The target is a MarR-family DNA-binding transcriptional regulator from Streptomyces, and the binder is an antibody Fv with a heavy and a light chain, each numbered sequentially from its first residue.

Target sequence: MEKERPIGYWLKHLHNLLEDQLETTLADHSVSRRHWQVLNSLAREPHDEAALRTALAPFWEEGAPTLEASLGELTGRGWITQTRGGGPFALTEQGRAVHGALTRQVQRTRAQVLTGVSPDQYTDVVRTLAAMARNVEQALTEGRPEPV

Starting binder sequence: VH: QVQLPESGPRLVKPSETLSLTCSVSGESISNNRYFWTWIRQHPGKGLEWIGNIYYPGYAAYSPSLKTRLTISIDTSKNQFYLRLNSATAADTAVYYCARLHILPGWLFNIYYWMDVWGQGTTVTVSS VL: DIVMTQSPLSLPVTPGEPASISCRSSQSLLDLEGLSSLDWYLQKPGQSPQLLIYLGIIRGSGVPDRFSGSGSGTYFTLKISRVEAEDVGVYYCMQSSQLRFTFGQGTKVEIK

The predicted pose of the binder on its target:
């Protein structure tokens, strides 16, 4: 039965499944994670390159495509445009359509993940996981040994 | 424990530059889990976000202040700075620095919250 | 800009009783994960603000469990299950869904 497996198994397994599912969703539209991050940021408002670097900083990974390369690729597809003189990037009409289609697919994927999970259950899970993470972070900061 | 004391002149003359320093202790200013933030509070009013900076120096500014505002960072001193040119009486406020915690979500959304605040420093812009 | 509107602006309370503060945003703060980019801060008299709740629902470090956040999208509530004298001050909600981050006007909580 599923309840015989420990929480560490389910945390790792669900994380890996969510990553694979998102990658598959983006691949169906020939969009990378970096492309999705840029499109999301520009859907909210136009950004110059410095603002985009700030918005994307939390997702930086060693070895990932550079922001410059991603912007060039999206521009080449006709999904984004840049005001002359190094001004802000913005979504084109075609870029907004692509972003809208991706957003709807991501939302559909999220709904599938949450099948049979009520909003209250989801909220309780989030609060519980956050509390557990905080306890471990505190223990590691204080130099205490891990539990046996 | 992380502390964020603010410092700088308490009185600034109109048309001069308002300059403040936030000294960060107990945490590296180059830690990639954090942005560094300036907030101000006008006398008897609420809180106003001024801007953020992220190491190695990427800044975002409130649109109403952007033309006069520079936020910068010095990792060797573990400090970040606020510079507001052409000060007016409307810039009179208590200025806070704060640590902005950043959490990337699994759908590549981003969450932000200010988990540590400085004590605040009062700046008066007056002849 | 996203406008944040708090109610009430002034809240006299009796120690030991519950209290509730609401915050409304002019646009939805809900994201794709079903969480809202909404924080609650408390500024006690003579002090700098301190975090109470983030993501609409999660208590900050060291925050007593008598504080709870609820709500989603455009309407949010901060509840204090049993008010204590140390809970006086001005409570602010803040949205971080979109730059420029914006705060509510504040709710001043004071003992009757």

Every structure here is a computer prediction, and every verdict on binding is derived from how those predicted interfaces score, not from a laboratory measurement.

What happens when a branched aliphatic side chain in the light chain's second CDR becomes an aromatic one? The variant carries light I58->F. In the starting design, which is the first parent sequence, light I58 rests against the target's V126 and A130, two small hydrophobic residues on a helix. The variant is less likely to bind, by the model, so the parent sequence stays. Light F58 still touches the target's V126 but swaps A130 for R127, while light L35 and light I57 both lose their contact with V126. A likely reason is size: the larger ring seems to fit this spot less well and to cost its neighbors some of their hydrophobic contact.

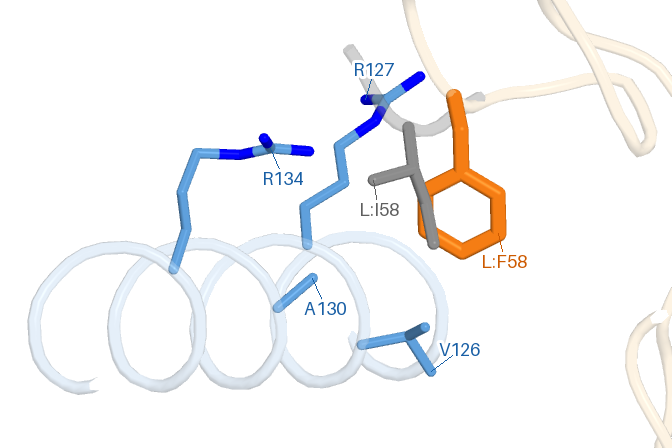
Light I58->F, with the old side chain in gray, the new one in orange and the target's V126, R127, A130 and R134 in blue. These views use one predicted model apiece and draw its polar contacts as dashes; a bond that most other predictions lack is treated as absent in the text.

Does a charge matter if it touches nothing? Light D31->S removes an acidic side chain from the first light CDR, at a position with no steady contact to the target in the parent sequence. The prediction hardly moves, and the parent sequence is kept. Light S31 finds no steady partner either. Contacts shift elsewhere, with heavy W106 gaining the target's R110 and V113 while light I57 and light I58 lose V126, but the overall verdict is level. The simplest inference is that a residue without a partner has little to lose.

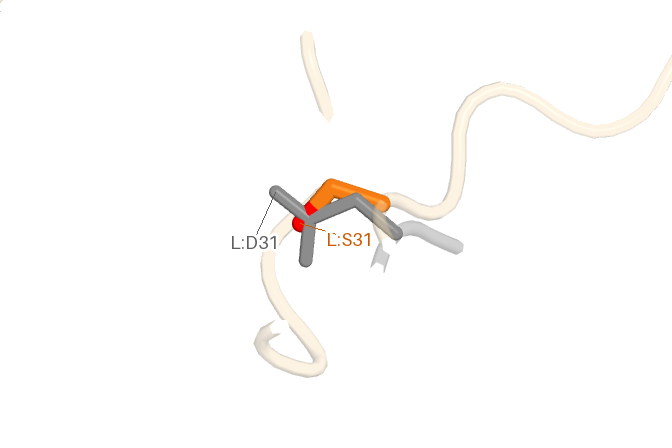
Light D31->S, a position with no target residue close enough to be drawn.

Can two contact residues be exchanged for milder relatives at once? This variant joins heavy Y54->H/light I57->L. Heavy Y54, in the second heavy CDR, lies against the target's A57. Light I57 touches the target's T123, V126 and R127, and its backbone hydrogen-bonds to R127. The pair comes out about even with the parent sequence, which remains in place. Heavy H54 now meets the target's T54 instead of A57. Light L57 keeps T123, R127 and the backbone hydrogen bond but lets go of V126. Leucine and isoleucine are similar in size and greasiness, which probably helps explain the small effect at light 57, though the two replacements were not separated.

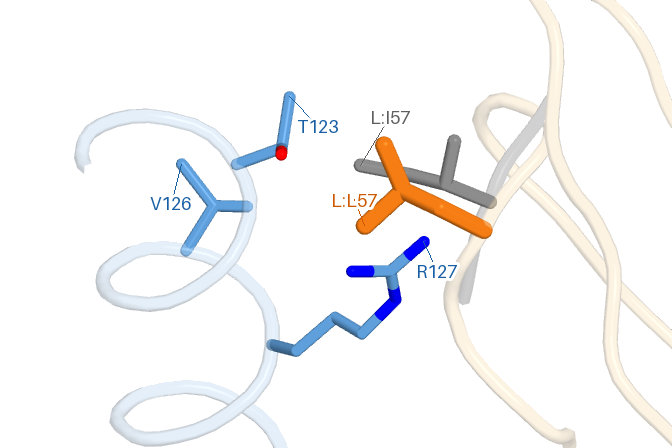
Light I57->L beside the target's T123, V126 and R127.

What if a hydrophobic ring in the middle of the third heavy CDR gives way to an acid? The variant is heavy F108->D/light L32->N. Heavy F108 touches the target's L22, R33, W36, Q37 and F59, a mixed patch with a positive charge in it. Light L32 touches the target's W36 and Q107, and its backbone hydrogen-bonds to R110. The variant comes out ahead in the prediction and becomes the new parent sequence. Heavy D108 forms a salt bridge with the target's R33 and a hydrogen bond to Q37, while still touching W36 and F59. Light N32 now makes its backbone hydrogen bond to Q107. Opposite charges meeting at R33 offer a plausible reason, but with two replacements made together the credit cannot yet be assigned.

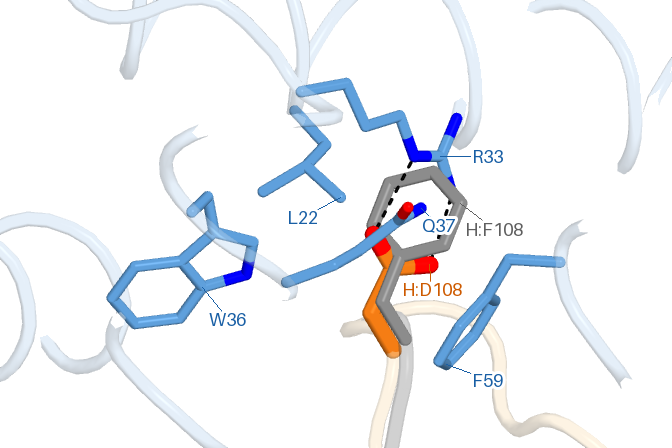
Heavy F108->D, facing the target's L22, R33, W36, Q37 and F59.

Is there room for a larger hydrophobic residue next door? Here the replacements are heavy L107->F/light E33->D. In the new parent sequence, heavy L107 touches the target's V106 and R110 and makes a backbone hydrogen bond to W36. Light E33 makes backbone hydrogen bonds to the target's R110 and Y122. The model again predicts a gain, and this variant takes over as the parent sequence. Heavy F107 keeps all its earlier contacts and adds the target's T109. Light D33 keeps both backbone hydrogen bonds, as might be expected when the side chain is not what makes them. Around them, light D31 gains a salt bridge with the target's R44, and the side chain of light Q98 hydrogen-bonds to the backbone of R44. The wider reach of phenylalanine may contribute, but the pair is not resolved into its parts.

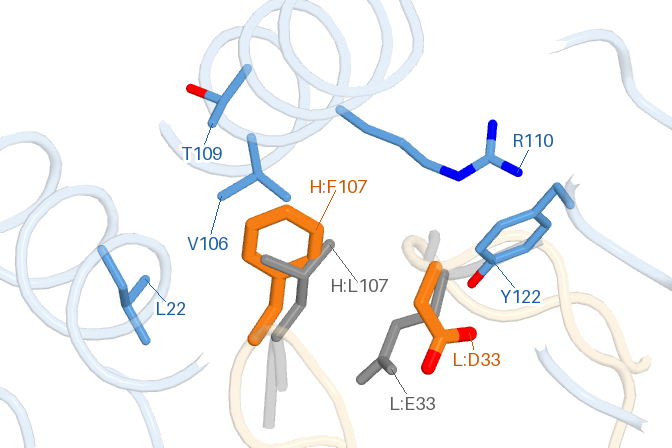
Heavy L107->F and light E33->D, with the target's L22, V106, T109, R110 and Y122.

How much rests on the acid at heavy 108? Heavy D108->F puts the original phenylalanine back while everything else in the parent sequence stays. At stake are the salt bridge with the target's R33, the hydrogen bond to Q37, and contacts with W36 and F59. The predicted loss is large, and the variant is dropped. Heavy F108 recovers contact with the target's L22 and still touches R33, W36 and Q37, but the salt bridge and the hydrogen bond are gone, and heavy F107 loses T109. Because this is a single replacement, it shows that the model strongly prefers aspartate here in this setting. The likely reason is that a ring can touch an arginine but cannot balance its charge.

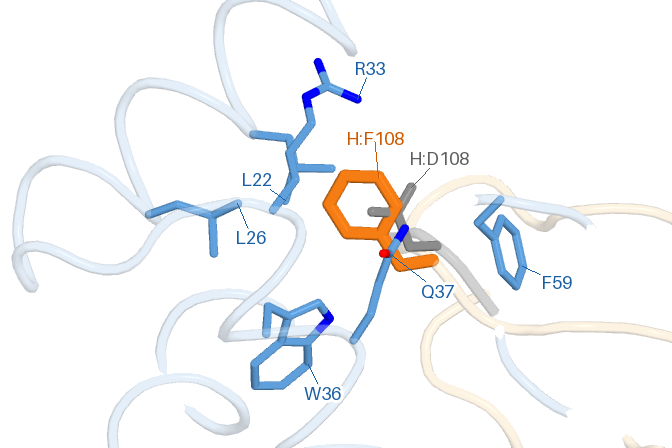
Heavy D108->F, with the target's L22, L26, R33, W36, Q37 and F59.

Can another acid in the same loop be given up? The variant is heavy Y54->H/heavy D115->F. Heavy Y54 touches the target's A57, and heavy D115, late in the third heavy CDR, forms a salt bridge with the target's R134. The variant comes out behind in the prediction, leaving the parent sequence unchanged. Heavy H54 still touches A57, but heavy F115 has no steady contact with the target. Losing the charge pair with R134 is the likelier cause, since heavy Y54->H was part of an even result earlier. That earlier test had a different parent sequence and partner, so this remains a suspicion.

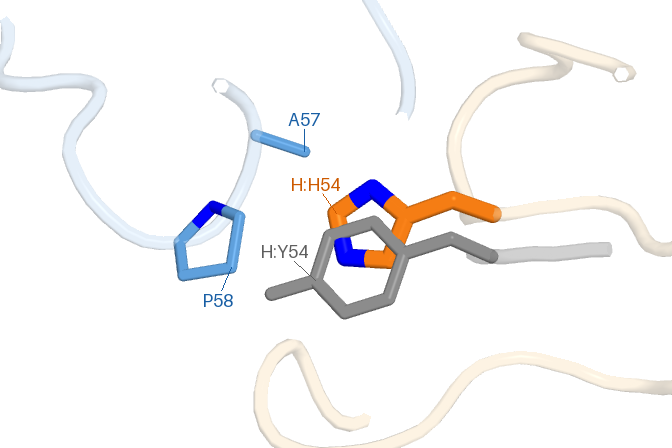
Heavy Y54->H, near the target's A57 and P58.

Does a small hydroxyl at the interface's edge earn its place? Light S97->A trims the third light CDR, where light S97 makes only marginal contact with the target's R44 and E45. The outcome is essentially unchanged, and the parent sequence carries on. Light A97 stays loosely near R44 and loses E45. Serine and alanine are close in size, and so slight a contact probably had little to give.

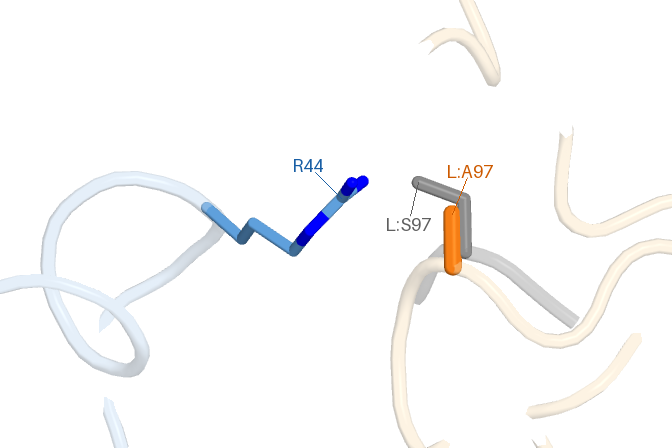
Light S97->A, close to the target's R44.

Do the polar residues of the first light CDR need to be exactly these? Light D31->S/light N32->S changes neighbors. Light D31 holds a salt bridge with the target's R44, and light N32 touches V106 while its backbone hydrogen-bonds to Q107. The model sees no real difference, so neither replacement is adopted. Light S31 exchanges the salt bridge for a hydrogen bond to R44. Light S32 is left with only faint contact to V106 and R110, and its backbone hydrogen bond is lost. The retained polar link to R44 may soften the change, but the contacts alone do not fully explain why so little happens.

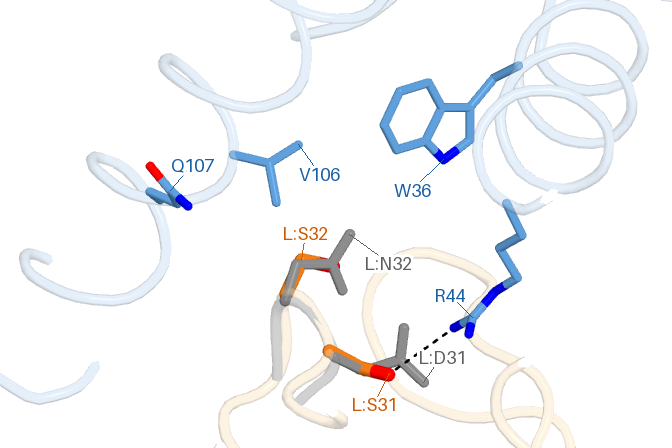
Light D31->S and light N32->S, with the target's W36, R44, V106 and Q107.

What does a negative charge do at light 32? This variant combines heavy A59->S/light N32->D. Heavy A59 makes a backbone hydrogen bond to the target's T54; light N32 has the contacts just described. The result is level with the parent sequence, which is retained. Heavy S59 loses that hydrogen bond and only grazes the target's A50 and A51. Light D32 keeps both its contact with V106 and its backbone hydrogen bond to Q107. Asparagine and aspartate are nearly the same size, which fits the preserved contacts, but the lost bond at heavy 59 has no visible price.

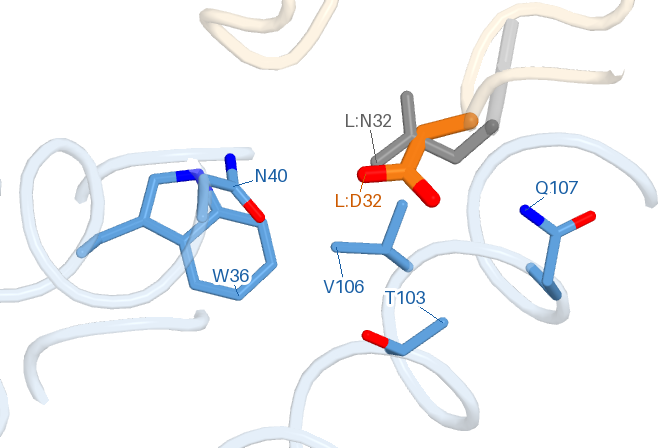
Light N32->D, with the target's W36, N40, T103, V106 and Q107.

Can a side chain that makes a hydrogen bond simply be removed? Light Q98->G does so in the third light CDR, where the side chain of light Q98 hydrogen-bonds to the backbone of the target's R44 and also touches E45. Again the prediction stays roughly where it was, and the parent sequence is not replaced. Light G98 has only slight contact with R44. Nearby, light R100 forms a salt bridge with the target's E45, light Y54 gains a hydrogen bond to R134, and light L99 touches T54 but loses its backbone hydrogen bond to E45. These new polar contacts may offset the lost one.

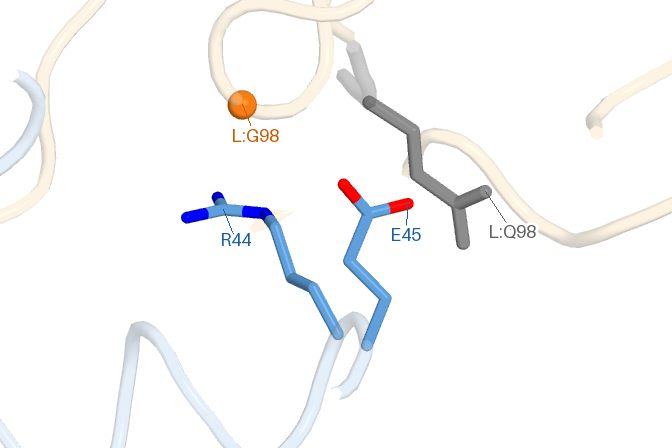
Light Q98->G, beside the target's R44 and E45.

Are two tyrosines at the heavy-chain edge essential? The variant is heavy Y54->S/heavy Y112->Q. Heavy Y54 touches the target's A57, and heavy Y112 comes only slightly near A55. By the model, binding is about as likely as before, and the parent sequence holds. Heavy S54 has just a light touch on the target's T54, and heavy Q112 has no steady contact. Heavy F35 now reaches A57, and heavy Y58 gains a backbone hydrogen bond to T54, so neighboring residues may be making up for the lost aromatic contact.

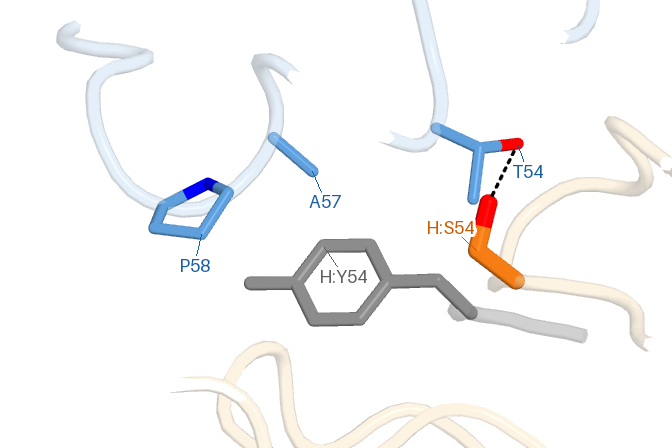
Heavy Y54->S, with the target's T54, A57 and P58.

Can a weakly engaged proline be put to better use? Heavy P104->L is a single replacement in the third heavy CDR, where heavy P104 makes only slight contact with the target's F59. The variant is more likely to bind, by the model, and becomes the parent sequence. Heavy L104 settles firmly against F59, and heavy A60 gains contact with the target's T54. The probable reason is that leucine offers a larger hydrophobic side chain to an aromatic residue.

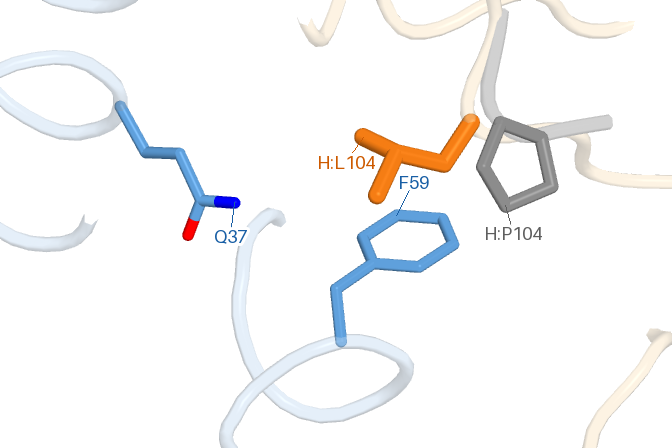
Heavy P104->L, with the target's Q37 and F59.

Will the second heavy CDR accept a proline? Heavy A59->P/heavy Y112->K tests this alongside a positive charge at heavy 112. Heavy A59 supplies a backbone hydrogen bond to the target's T54, and heavy Y112 has slight contact with A55. The prediction is nearly flat, and the parent sequence stands. Heavy P59 keeps the backbone hydrogen bond, while heavy K112 touches nothing steadily. With the one clear contact preserved, a small effect is unsurprising.

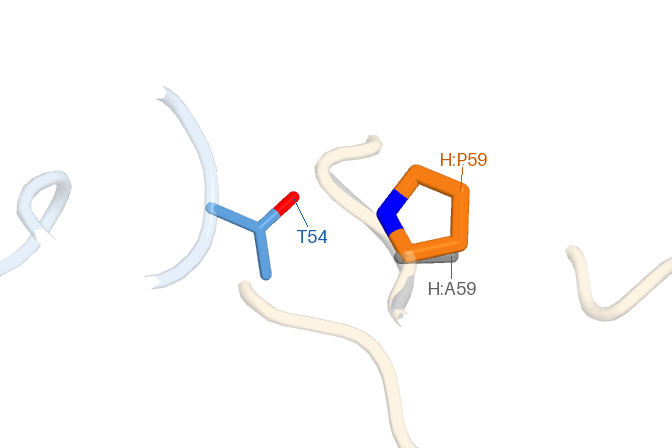
Heavy A59->P, next to the target's T54.

Does that proline do more when paired with a new charge? Heavy A59->P/heavy H101->R starts from the same backbone hydrogen bond to the target's T54 and from a histidine with no steady contact. The pair neither gains nor loses appreciably, so it is not carried forward. Heavy P59 keeps its bond, and heavy R101 forms a salt bridge with the target's E137. Light R100 also pairs with E45, but heavy A60 loses T54. Why the added charge pairs bring no predicted gain is not clear from the contacts.

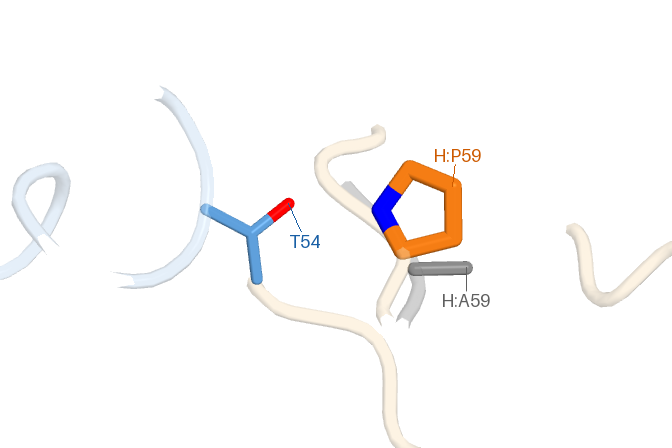
Heavy A59->P, shown with the target's T54.

And if the arginine comes alone? Heavy H101->R leaves heavy A59 in place and again begins from a residue without a steady partner. It ends in a near tie, and the parent sequence is unchanged. The salt bridge between heavy R101 and the target's E137 appears once more. One possible reason is that a charge pair gained here is balanced by the cost of taking both charges out of water.

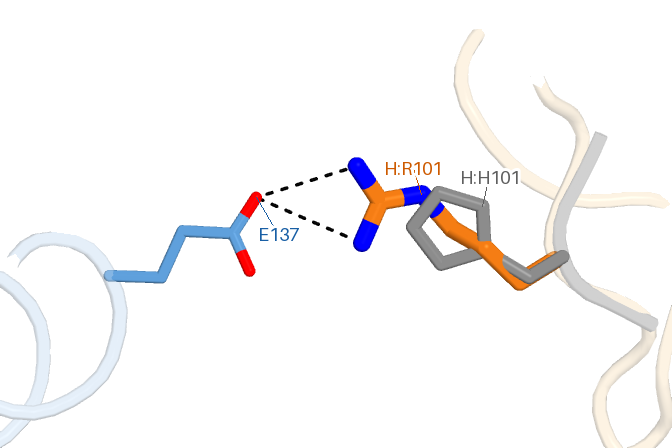
Heavy H101->R, reaching toward the target's E137.

Does light 97 behave differently now that heavy 104 is leucine? Light S97->A is repeated in the current parent sequence, where light S97 again has only marginal contact with the target's R44 and E45. There is no meaningful change, and serine remains. Light A97 keeps the same faint contacts, in line with the idea that the hydroxyl contributes little.

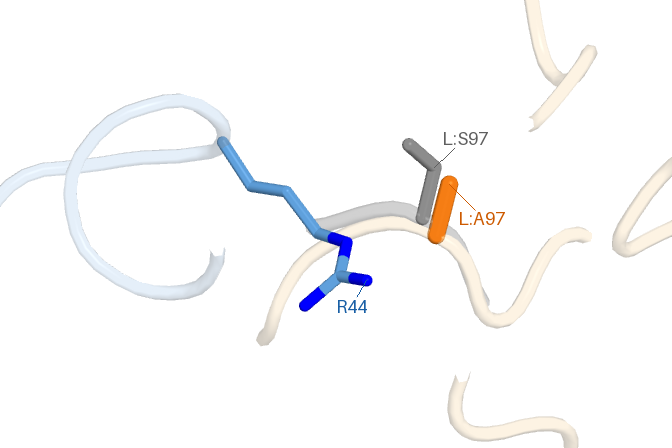
Light S97->A, alongside the target's R44.

The overall best is therefore the parent sequence that gained heavy P104->L. It also carries heavy F108->D, light L32->N, heavy L107->F and light E33->D, and the model rates it far more likely to bind than the starting design.

Final binder sequence: VH: QVQLPESGPRLVKPSETLSLTCSVSGESISNNRYFWTWIRQHPGKGLEWIGNIYYPGYAAYSPSLKTRLTISIDTSKNQFYLRLNSATAADTAVYYCARLHILLGWFDNIYYWMDVWGQGTTVTVSS VL: DIVMTQSPLSLPVTPGEPASISCRSSQSLLDNDGLSSLDWYLQKPGQSPQLLIYLGIIRGSGVPDRFSGSGSGTYFTLKISRVEAEDVGVYYCMQSSQLRFTFGQGTKVEIK

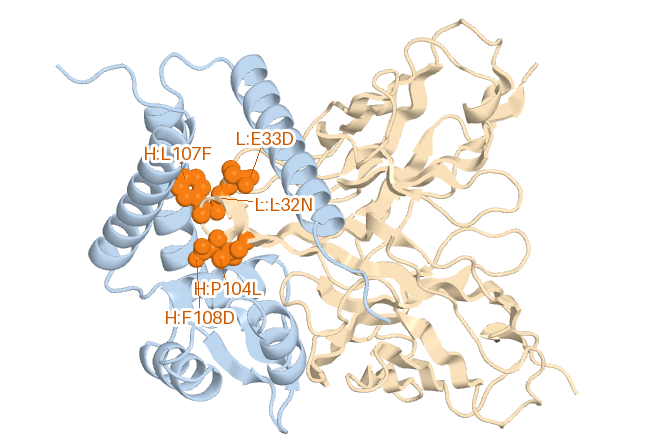
The whole final complex, with the target in pale blue, the binder in pale orange, and the side chains that differ from the start as orange spheres.

What this target wants, as far as the predictions go, is a third heavy CDR that mixes one well-placed acid with hydrophobic bulk. The clearest preference is aspartate at heavy 108, facing the target's R33 and Q37; phenylalanine there is strongly disfavored. At heavy 104, the predictions favor leucine over proline, against the target's F59. At heavy 107, phenylalanine against the target's V106, T109 and R110 looks favorable, but it arrived together with light E33->D, so its own share is unknown. Keeping the acid at heavy 115, opposite the target's R134, also looks prudent, with the same kind of doubt.

On the light chain, the predictions favor isoleucine at light 58, against the target's V126 and A130, and count against phenylalanine there. Light 57 seems to accept either isoleucine or leucine. Heavy W106, which in the final model touches the target's L18, R110, V113 and Y122, looks like a major contact, but it was never varied.

Other positions appear forgiving: light 31, 32, 97 and 98, and heavy 54, 59, 101 and 112 all took replacements with little predicted change, some of them only in pairs. The broader lesson is that a new contact is not automatically a gain, as the salt bridge to the target's E137 shows. The predictions favor matching the charge of the target's R33 and filling the space beside F59, and they advise against placing a bulky ring where an acid or a compact aliphatic side chain already fits.